Nanobody substitutions at a mixed polar and hydrophobic site on FI09246p

The site on FI09246p, a protein from Diptera, posed a problem of mixed chemistry. Aliphatic side chains and a tryptophan lay among charged residues, glutamines and exposed backbone, so a binder had to cover greasy surface without leaving polar groups unpartnered. All structures and binding outcomes here came from computational prediction, and none were measured.

The target sequence, possibly a single domain, was: MVVEENCSMHHLERELDLELEIDMAMECAPIGRTIKSALLRAQSEARVIVGLSAAINVLSKSPEGSLFCLMAQPKDGDSATHMHEVLLEAFCYENDIYVIKVDDATKLSRILGQDSVESCCLVQKVWADAPEEQLTKAENQLVDYCEAHWDAPQQPIVQLPAV

The starting nanobody, numbered sequentially along its chain rather than by an antibody scheme, was: QVQLVESGGGLVQAGGSLRLSCAASGFTLSDVLTHWYRQAPGKEREWVAAIAPFDDDTHYADSVKGRFTISRDNAKNTVYLQMNSLKPEDTAVYYCNVRLNSTSGTAETYWGQGTQVTVSA

Predicted starting complex, target first:
Amino acid sequence: MVVEENCSMHHLERELDLELEIDMAMECAPIGRTIKSALLRAQSEARVIVGLSAAINVLSKSPEGSLFCLMAQPKDGDSATHMHEVLLEAFCYENDIYVIKVDDATKLSRILGQDSVESCCLVQKVWADAPEEQLTKAENQLVDYCEAHWDAPQQPIVQLPAV
Amino acid sequence: QVQLVESGGGLVQAGGSLRLSCAASGFTLSDVLTHWYRQAPGKEREWVAAIAPFDDDTHYADSVKGRFTISRDNAKNTVYLQMNSLKPEDTAVYYCNVRLNSTSGTAETYWGQGTQVTVSA
């Protein structure tokens, strides 16, 4: 039996109000806490590159050292950011870099301790050819998550914890 | 100002041992991921080992596993590389390396000047 209670939203709860649905979705998306844990560990090791321009610059020089690219949805009407994210996503896919889509750039920026709102970040390996046994527990969970959705026609959007 | 100073290199016979030191100033080594790299003449620089901040998790290249041990002395702000059962192919200039977060959200990389290790047959 597939366990549905972790991330399922009860129909009655959806009828109550939108704010309650958001709260339930955050508690039903444990992978968002795993993302936060992985980001905090990687940041303590200076393995996080923040921002779209910085990520593109790093990847143009050395794509093999990167493990994940996290992308938040661009604001409505921001066609330039949307275009750059589409191109970055295609580049990551071609270079075996996992892409994880997250719900909110402000939450992402807050986790990373950034004053400005940043829509993406790049998580690098400890060294360029690090094997999977060298990944942290949180990073392995994220790899498993990405591989479980590898063939999906639409990649799900992960809800990050508010704090 | 950030500085890394390696020491402890020298000439040793195969099967021997050396301990390299990387003394840091301008930052705290226990807060950062610290690496050892090496570069033999005419070859690309090769990653050797790393020690994580805080929990001292360690990582090694396959070519040195079981022979080399990375460690950190927080009181001296120094990282060590204990090299045992040395082989001639370990001959190289050894560098320590750190990456520090900048205020702009990027990481900056710092290298020491290196210390020569020569292993004679």
């Amino acid at each position: 039996m597939v366990v549905e209670e972790n991330c399922s939203m009860h129909h009655l709860e959806r009828e109550l109000d939108l704010e309650l649905e958001i709260d339930m979705a955050m508690e039903c998306a444990p992978i968002g806490r795993t993302i936060k844990s992985a980001l905090l560990r990687a940041q303590s090791e200076a393995r996080v590159i923040v921002g779209l321009s910085a990520a593109i610059n790093v990847l143009s020089k050395s794509p093999e050292g990167s493990l994940f690219c996290l992308m938040a949805q661009p604001k409505d009407g921001d066609s330039a950011t949307h275009m750059h994210e589409v191109l970055l996503e295609a580049f990551c896919y071609e270079n075996d870099i996992y892409v994880i889509k997250v719900d909110d750039a402000t939450k992402l920026s807050r986790i990373l301790g950034q004053d400005s709102v940043e829509s993406c970040c790049l998580v690098q390996k400890v060294w360029a050819d690090a094997p999977e046994e060298q990944l942290t527990k949180a990073e392995n969970q994220l790899v498993d998550y990405c591989e479980a959705h590898w063939d999906a026609p639409q990649q799900p959007i992960v809800q990050l914890p508010a704090v | 100002q950030v500085q890394l100073v390696e020491s402890g290199g020298g000439l040793v016979q195969a099967g021997g041992s050396l301990r390299l030191s990387c003394a840091a100033s301008g930052f705290t080594l226990s807060d950062v991921l610290t690496h050892w790299y090496r570069q033999a003449p005419g070859k690309e620089r090769e990653w050797v080992a790393a020690i994580a901040p805080f929990d001292d998790d360690t990582h090694y290249a396959d070519s040195v596993k079981g022979r080399f041990t990375i460690s950190r002395d927080n009181a001296k702000n120094t990282v060590y590389l204990q090299m045992n059962s040395l082989k001639p192919e370990d001959t190289a200039v050894y560098y320590c390396n750190v990456r520090l977060n900048s205020t702009s959200g990027t990481a900056e990389t710092y290298w020491g000047q290196g210390t020569q290790v020569t292993v004679s047959a």

This design was the initial baseline, the best design so far, on which each mutant was built and against which it was compared.

The first mutant combined S104E and G105F in CDR3. Ser104 had no steady contact, while Gly105 formed a backbone hydrogen bond with the target's Val50. The predicted effect was strongly negative, and no reliable binding mode emerged. Glycine may have allowed a close approach that phenylalanine obstructed, although the substitutions were not separated.

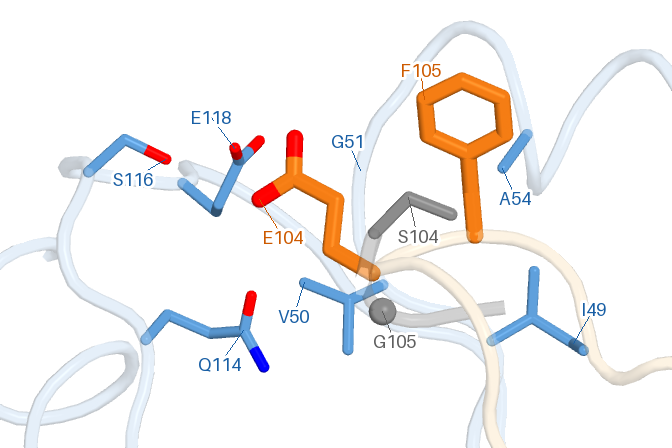
G105F and S104E, overlaid on the baseline pose near target Val50, Gln114 and Glu118, with old side chains gray, new ones orange and target residues blue. In every panel, a dashed line is a polar contact in that particular model; the discussion ignores those that don't recur across predictions.

G105F was next paired with D31L in CDR1, where Asp31 only grazed the target's Ser44. This mutant was far inferior by the score and could not be placed with confidence. Suspicion fell on the shared Phe105, without clearing Leu31.

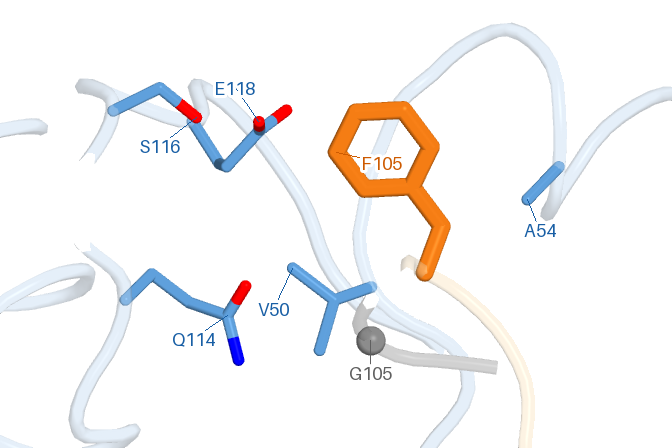
G105F near target Val50, Ala54 and Gln114.

N101T and A107G altered two CDR3 residues that rested against the target's Ala46, with Asn101 also hydrogen bonding to the backbone of target Gln43. The calculation heavily disfavored the pair and left the pose uncertain. Threonine may have been too short for that bond, and glycine removed a packing methyl group.

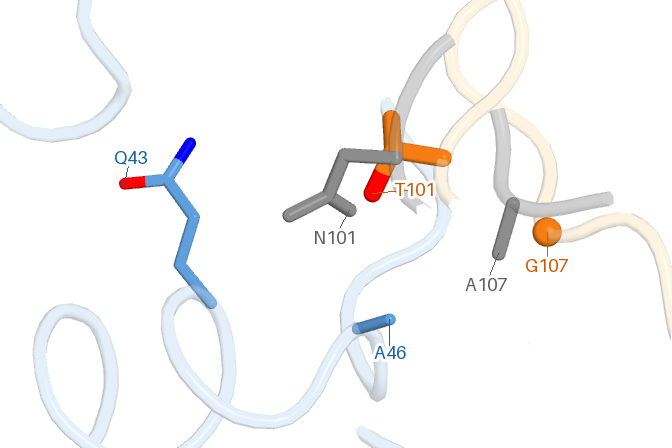
N101T and A107G beside target Gln43 and Ala46.

N101I alone replaced the amide that met Gln43 and Ala46 with a branched hydrocarbon. It was predicted to be severely damaging, with no dependable complex. Isoleucine has no side-chain hydrogen-bonding group, so the Gln43 backbone probably lost a needed partner.

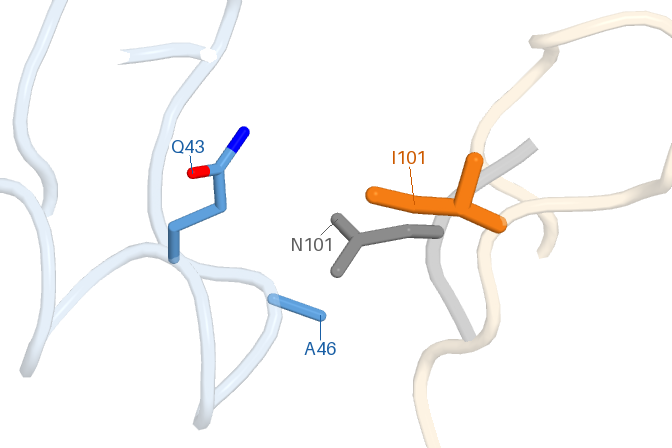
N101I, overlaid on the baseline pose beside target Gln43 and Ala46.

Another mutant joined N101L, at the same Gln43 contact, to D57E in CDR2, where Asp57 formed a salt bridge with the target's Arg41. It proved far inferior by the score, and its placement was unresolved. Glutamate preserved the charge, so leucine, close to asparagine in size but nonpolar, seemed the likelier cause.

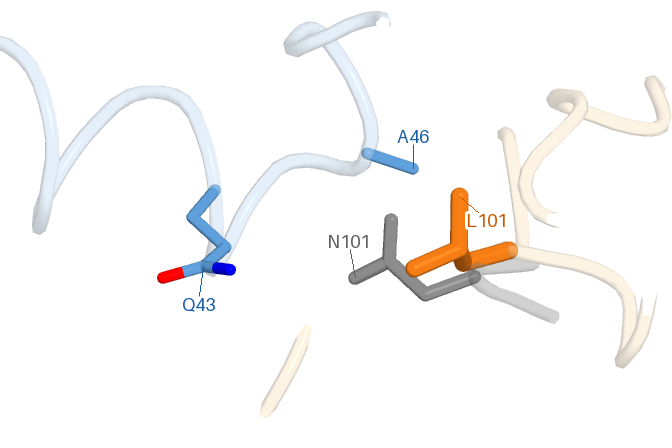
N101L beside target Gln43 and Ala46.

R99Y and G105H changed the CDR3 residues that hydrogen bonded to the target's Gln124 and Val50, respectively. The predicted effect was sharply negative, and no pose was trustworthy. Tyrosine lacks arginine's flexible reach and multiple donors, while histidine added bulk at a backbone contact. Either could have been responsible.

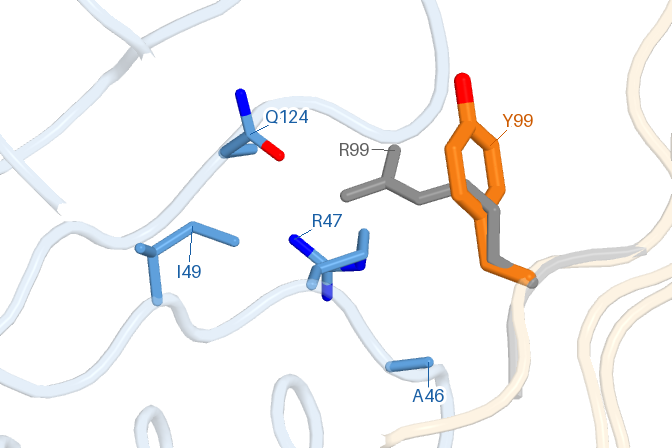
R99Y, overlaid on the baseline pose near target Ala46, Arg47, Ile49 and Gln124.

A52I and N101F enlarged both Ala52 in CDR2, which lightly brushed the target's Arg41 and Glu45, and Asn101, the partner of Gln43. Together they were predicted to be highly deleterious, leaving the binding mode undefined. The result fit a need for asparagine at 101 and revealed little about position 52.

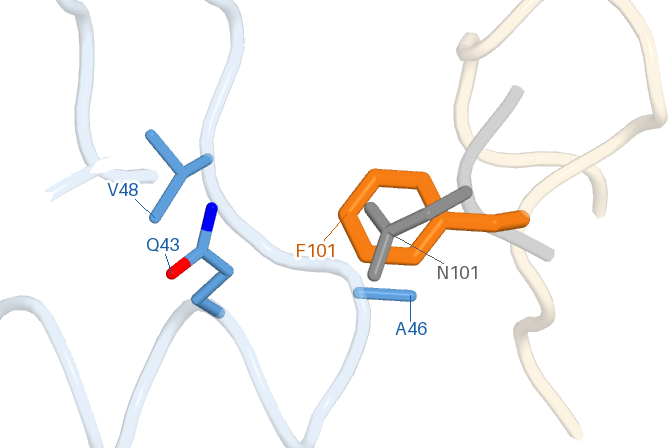
N101F near target Gln43, Ala46 and Val48.

R99E and G105N revisited the residues bonded to the target's Gln124 and Val50. The calculation strongly disfavored this mutant and offered no credible pose. Glutamate could not donate hydrogen bonds as arginine did, and asparagine may have crowded the space around Gly105, but neither effect was isolated.

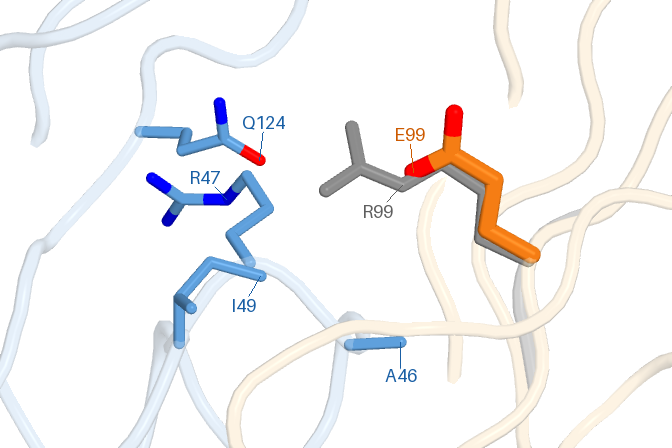
R99E, overlaid on the baseline pose near target Ala46, Arg47, Ile49 and Gln124.

A52F was then combined with S104E. Ala52 had only skimmed the target's Arg41 and Glu45, and Ser104 had no regular partner. This mutant was far superior by the score and became the baseline. The nanobody shifted, with Phe52 lying against the target's Trp127 and Glu104 just reaching Gln114. The binder's His35 traded packing against Val126 for a hydrogen bond to its backbone and contact with Trp127, and framework Tyr37 bonded to the backbone of target Ala128. The binder's Leu33 and Pro53 lost contact with Glu45. Aromatic packing and new backbone bonds plausibly explained the gain, though neither substitution could be credited alone. Glu104 was evidently acceptable here, which further implicated Phe105 in the first mutant.

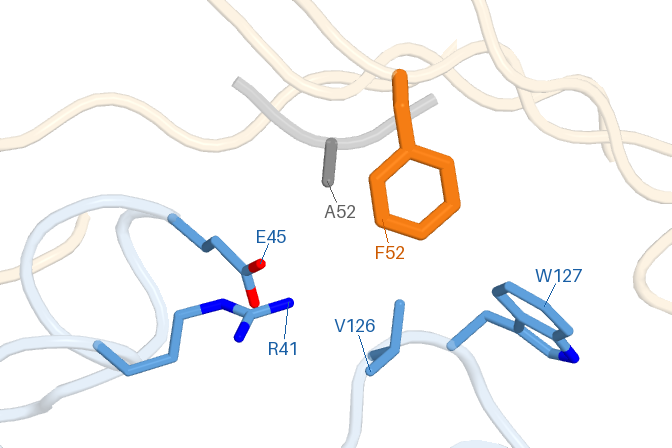
A52F among target Arg41, Glu45, Val126 and Trp127.

L33P changed a CDR1 leucine that now leaned on the target's Val126. It was predicted to be very damaging, and the model could not settle on a complex. Proline shortens the hydrophobic reach and removes a backbone NH, so it may have disturbed both the contact and the local fold.

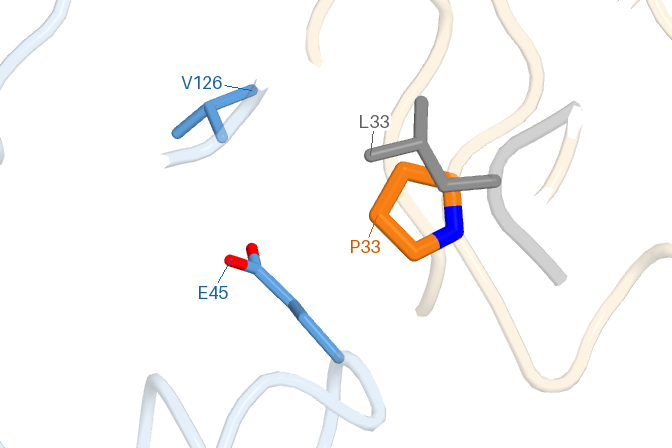
L33P near target Glu45 and Val126.

F52Y and T106L came together. Phe52 lay against the target's Trp127, while Thr106 in CDR3 contacted target Val50 and hydrogen bonded to its backbone. The pair was heavily disfavored by the calculation, with no reliable placement. Losing the threonine hydroxyl was a plausible cause, though the hydroxyl added at 52 could also have mattered.

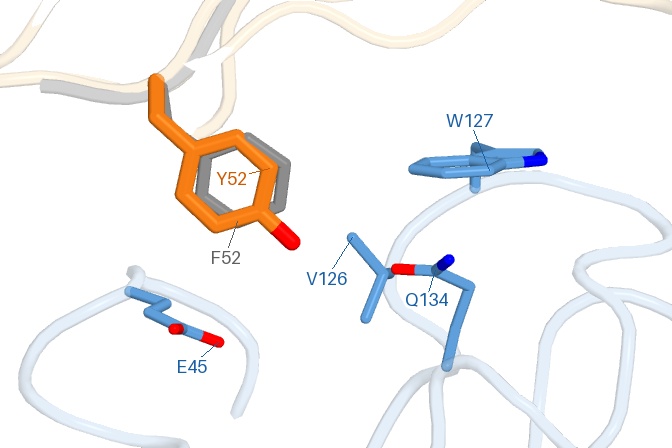
F52Y, overlaid on the baseline pose near target Glu45, Val126, Trp127 and Gln134.

A50T enlarged a CDR2 alanine that touched the target's Trp127. The predicted effect was positive, and the substitution was carried forward. Thr50 kept that contact while the binder's His35 and Phe52 gave it up, and Leu33 and His35 regained their packing against Glu45 and Val126, respectively. The branched side chain perhaps filled the space beside the indole better and let its neighbors resettle.

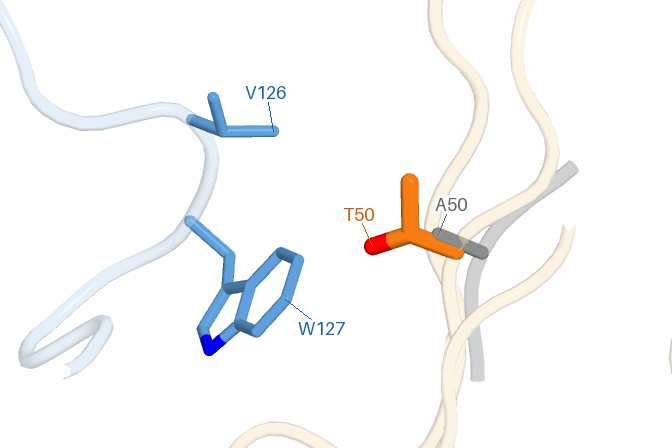
A50T beside target Val126 and Trp127.

F52Y was tried on this baseline with F54D, also in CDR2. Phe52 now rested on the target's Val126, and Phe54 had no lasting contact. The mutant was superior by the score, so both substitutions were kept. Tyr52 only brushed Glu45 and Val126, and Asp54 found no steady partner. Elsewhere, the binder's Arg99 gained a hydrogen bond to Gln124 and Leu33 lost contact with Val126. The contacts at the substituted positions did not explain the gain. Tyrosine was nonetheless acceptable at 52, pointing toward T106L in the earlier pairing, although that baseline lacked Thr50.

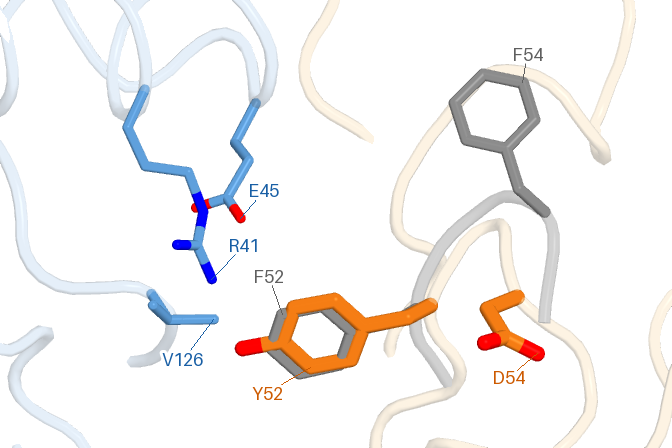
F52Y and F54D with target Arg41, Glu45 and Val126.

H35L and L100Y replaced a CDR1 histidine packed against the target's Val126 and a CDR3 leucine in glancing contact with Ala46. The combination was predicted to be highly deleterious, and its pose was indeterminate. Leucine may have fitted less well than the flat, polar imidazole, or tyrosine may have crowded CDR3.

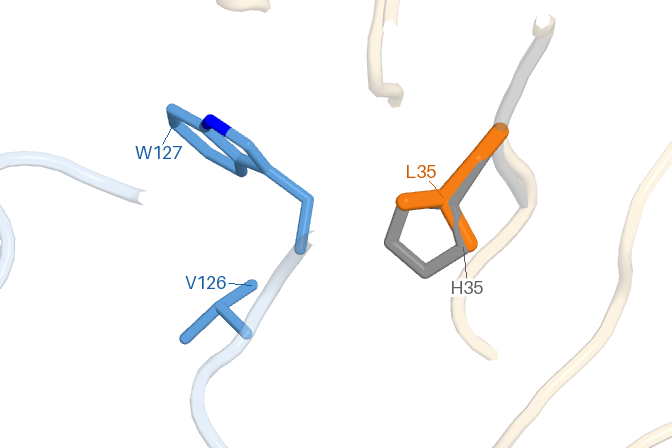
H35L, overlaid on the baseline pose beside target Val126 and Trp127.

Y52V and H59A shrank two CDR2 side chains. Tyr52 lightly touched the target's Glu45 and Val126, and His59 sat against Trp127. This mutant was much inferior by the score, without a convincing complex. Removing both rings probably left the Val126 and Trp127 patch poorly covered, though their separate contributions remained unknown.

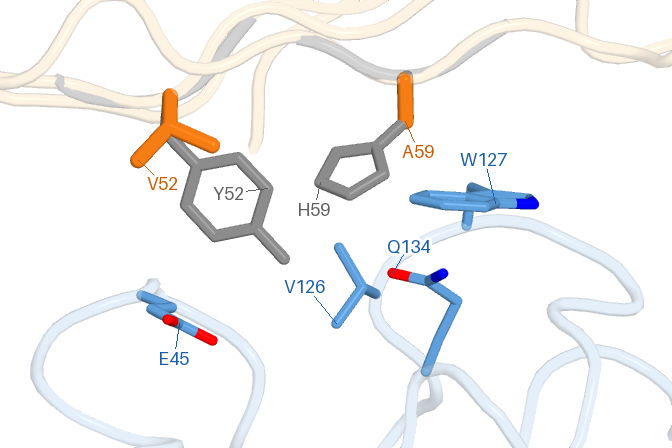
H59A and Y52V, overlaid on the baseline pose near target Glu45, Val126, Trp127 and Gln134.

The best design carried A50T, A52Y, F54D and S104E. It was far superior to the start by the score, and its interface was predicted with confidence. Its sequence was: QVQLVESGGGLVQAGGSLRLSCAASGFTLSDVLTHWYRQAPGKEREWVATIYPDDDDTHYADSVKGRFTISRDNAKNTVYLQMNSLKPEDTAVYYCNVRLNSTEGTAETYWGQGTQVTVSA

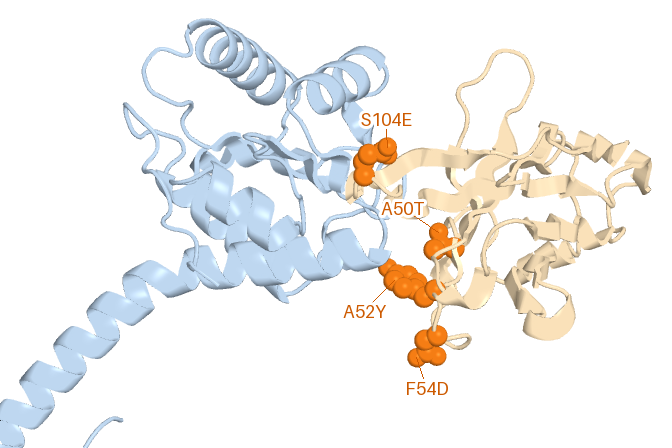
The final complex, with the target pale blue, the binder pale orange and side chains differing from the start as orange spheres.

Overall, the predictions favored a binder that covered the target's hydrophobic patch and paired with its exposed backbone. Trp127 was covered by the binder's Trp47, Thr50 and His59, Val126 by His35, and Glu45 by Leu33. A small branched residue was favored at 50, and an aromatic ring at 52 accompanied the largest gain. The polar side chains to keep were Asn101 for the Gln43 backbone, Arg99 for Gln124 and the Lys125 and Val126 backbone, Thr106 for the Val50 backbone, and Tyr37 for the Ala128 backbone. The binder's Ala107 and Glu104 added main-chain bonds to Val48 and Gln114, respectively, and acidic residues were accepted at 54 and 104.

The clearest things to avoid, each predicted to be damaging on its own, were proline at 33 and isoleucine in place of Asn101. On evidence from paired substitutions only, the predictions also argued against other replacements at 101, any enlargement of Gly105, replacing Arg99, Thr106 or His35, and removing the rings at 52 and 59 together.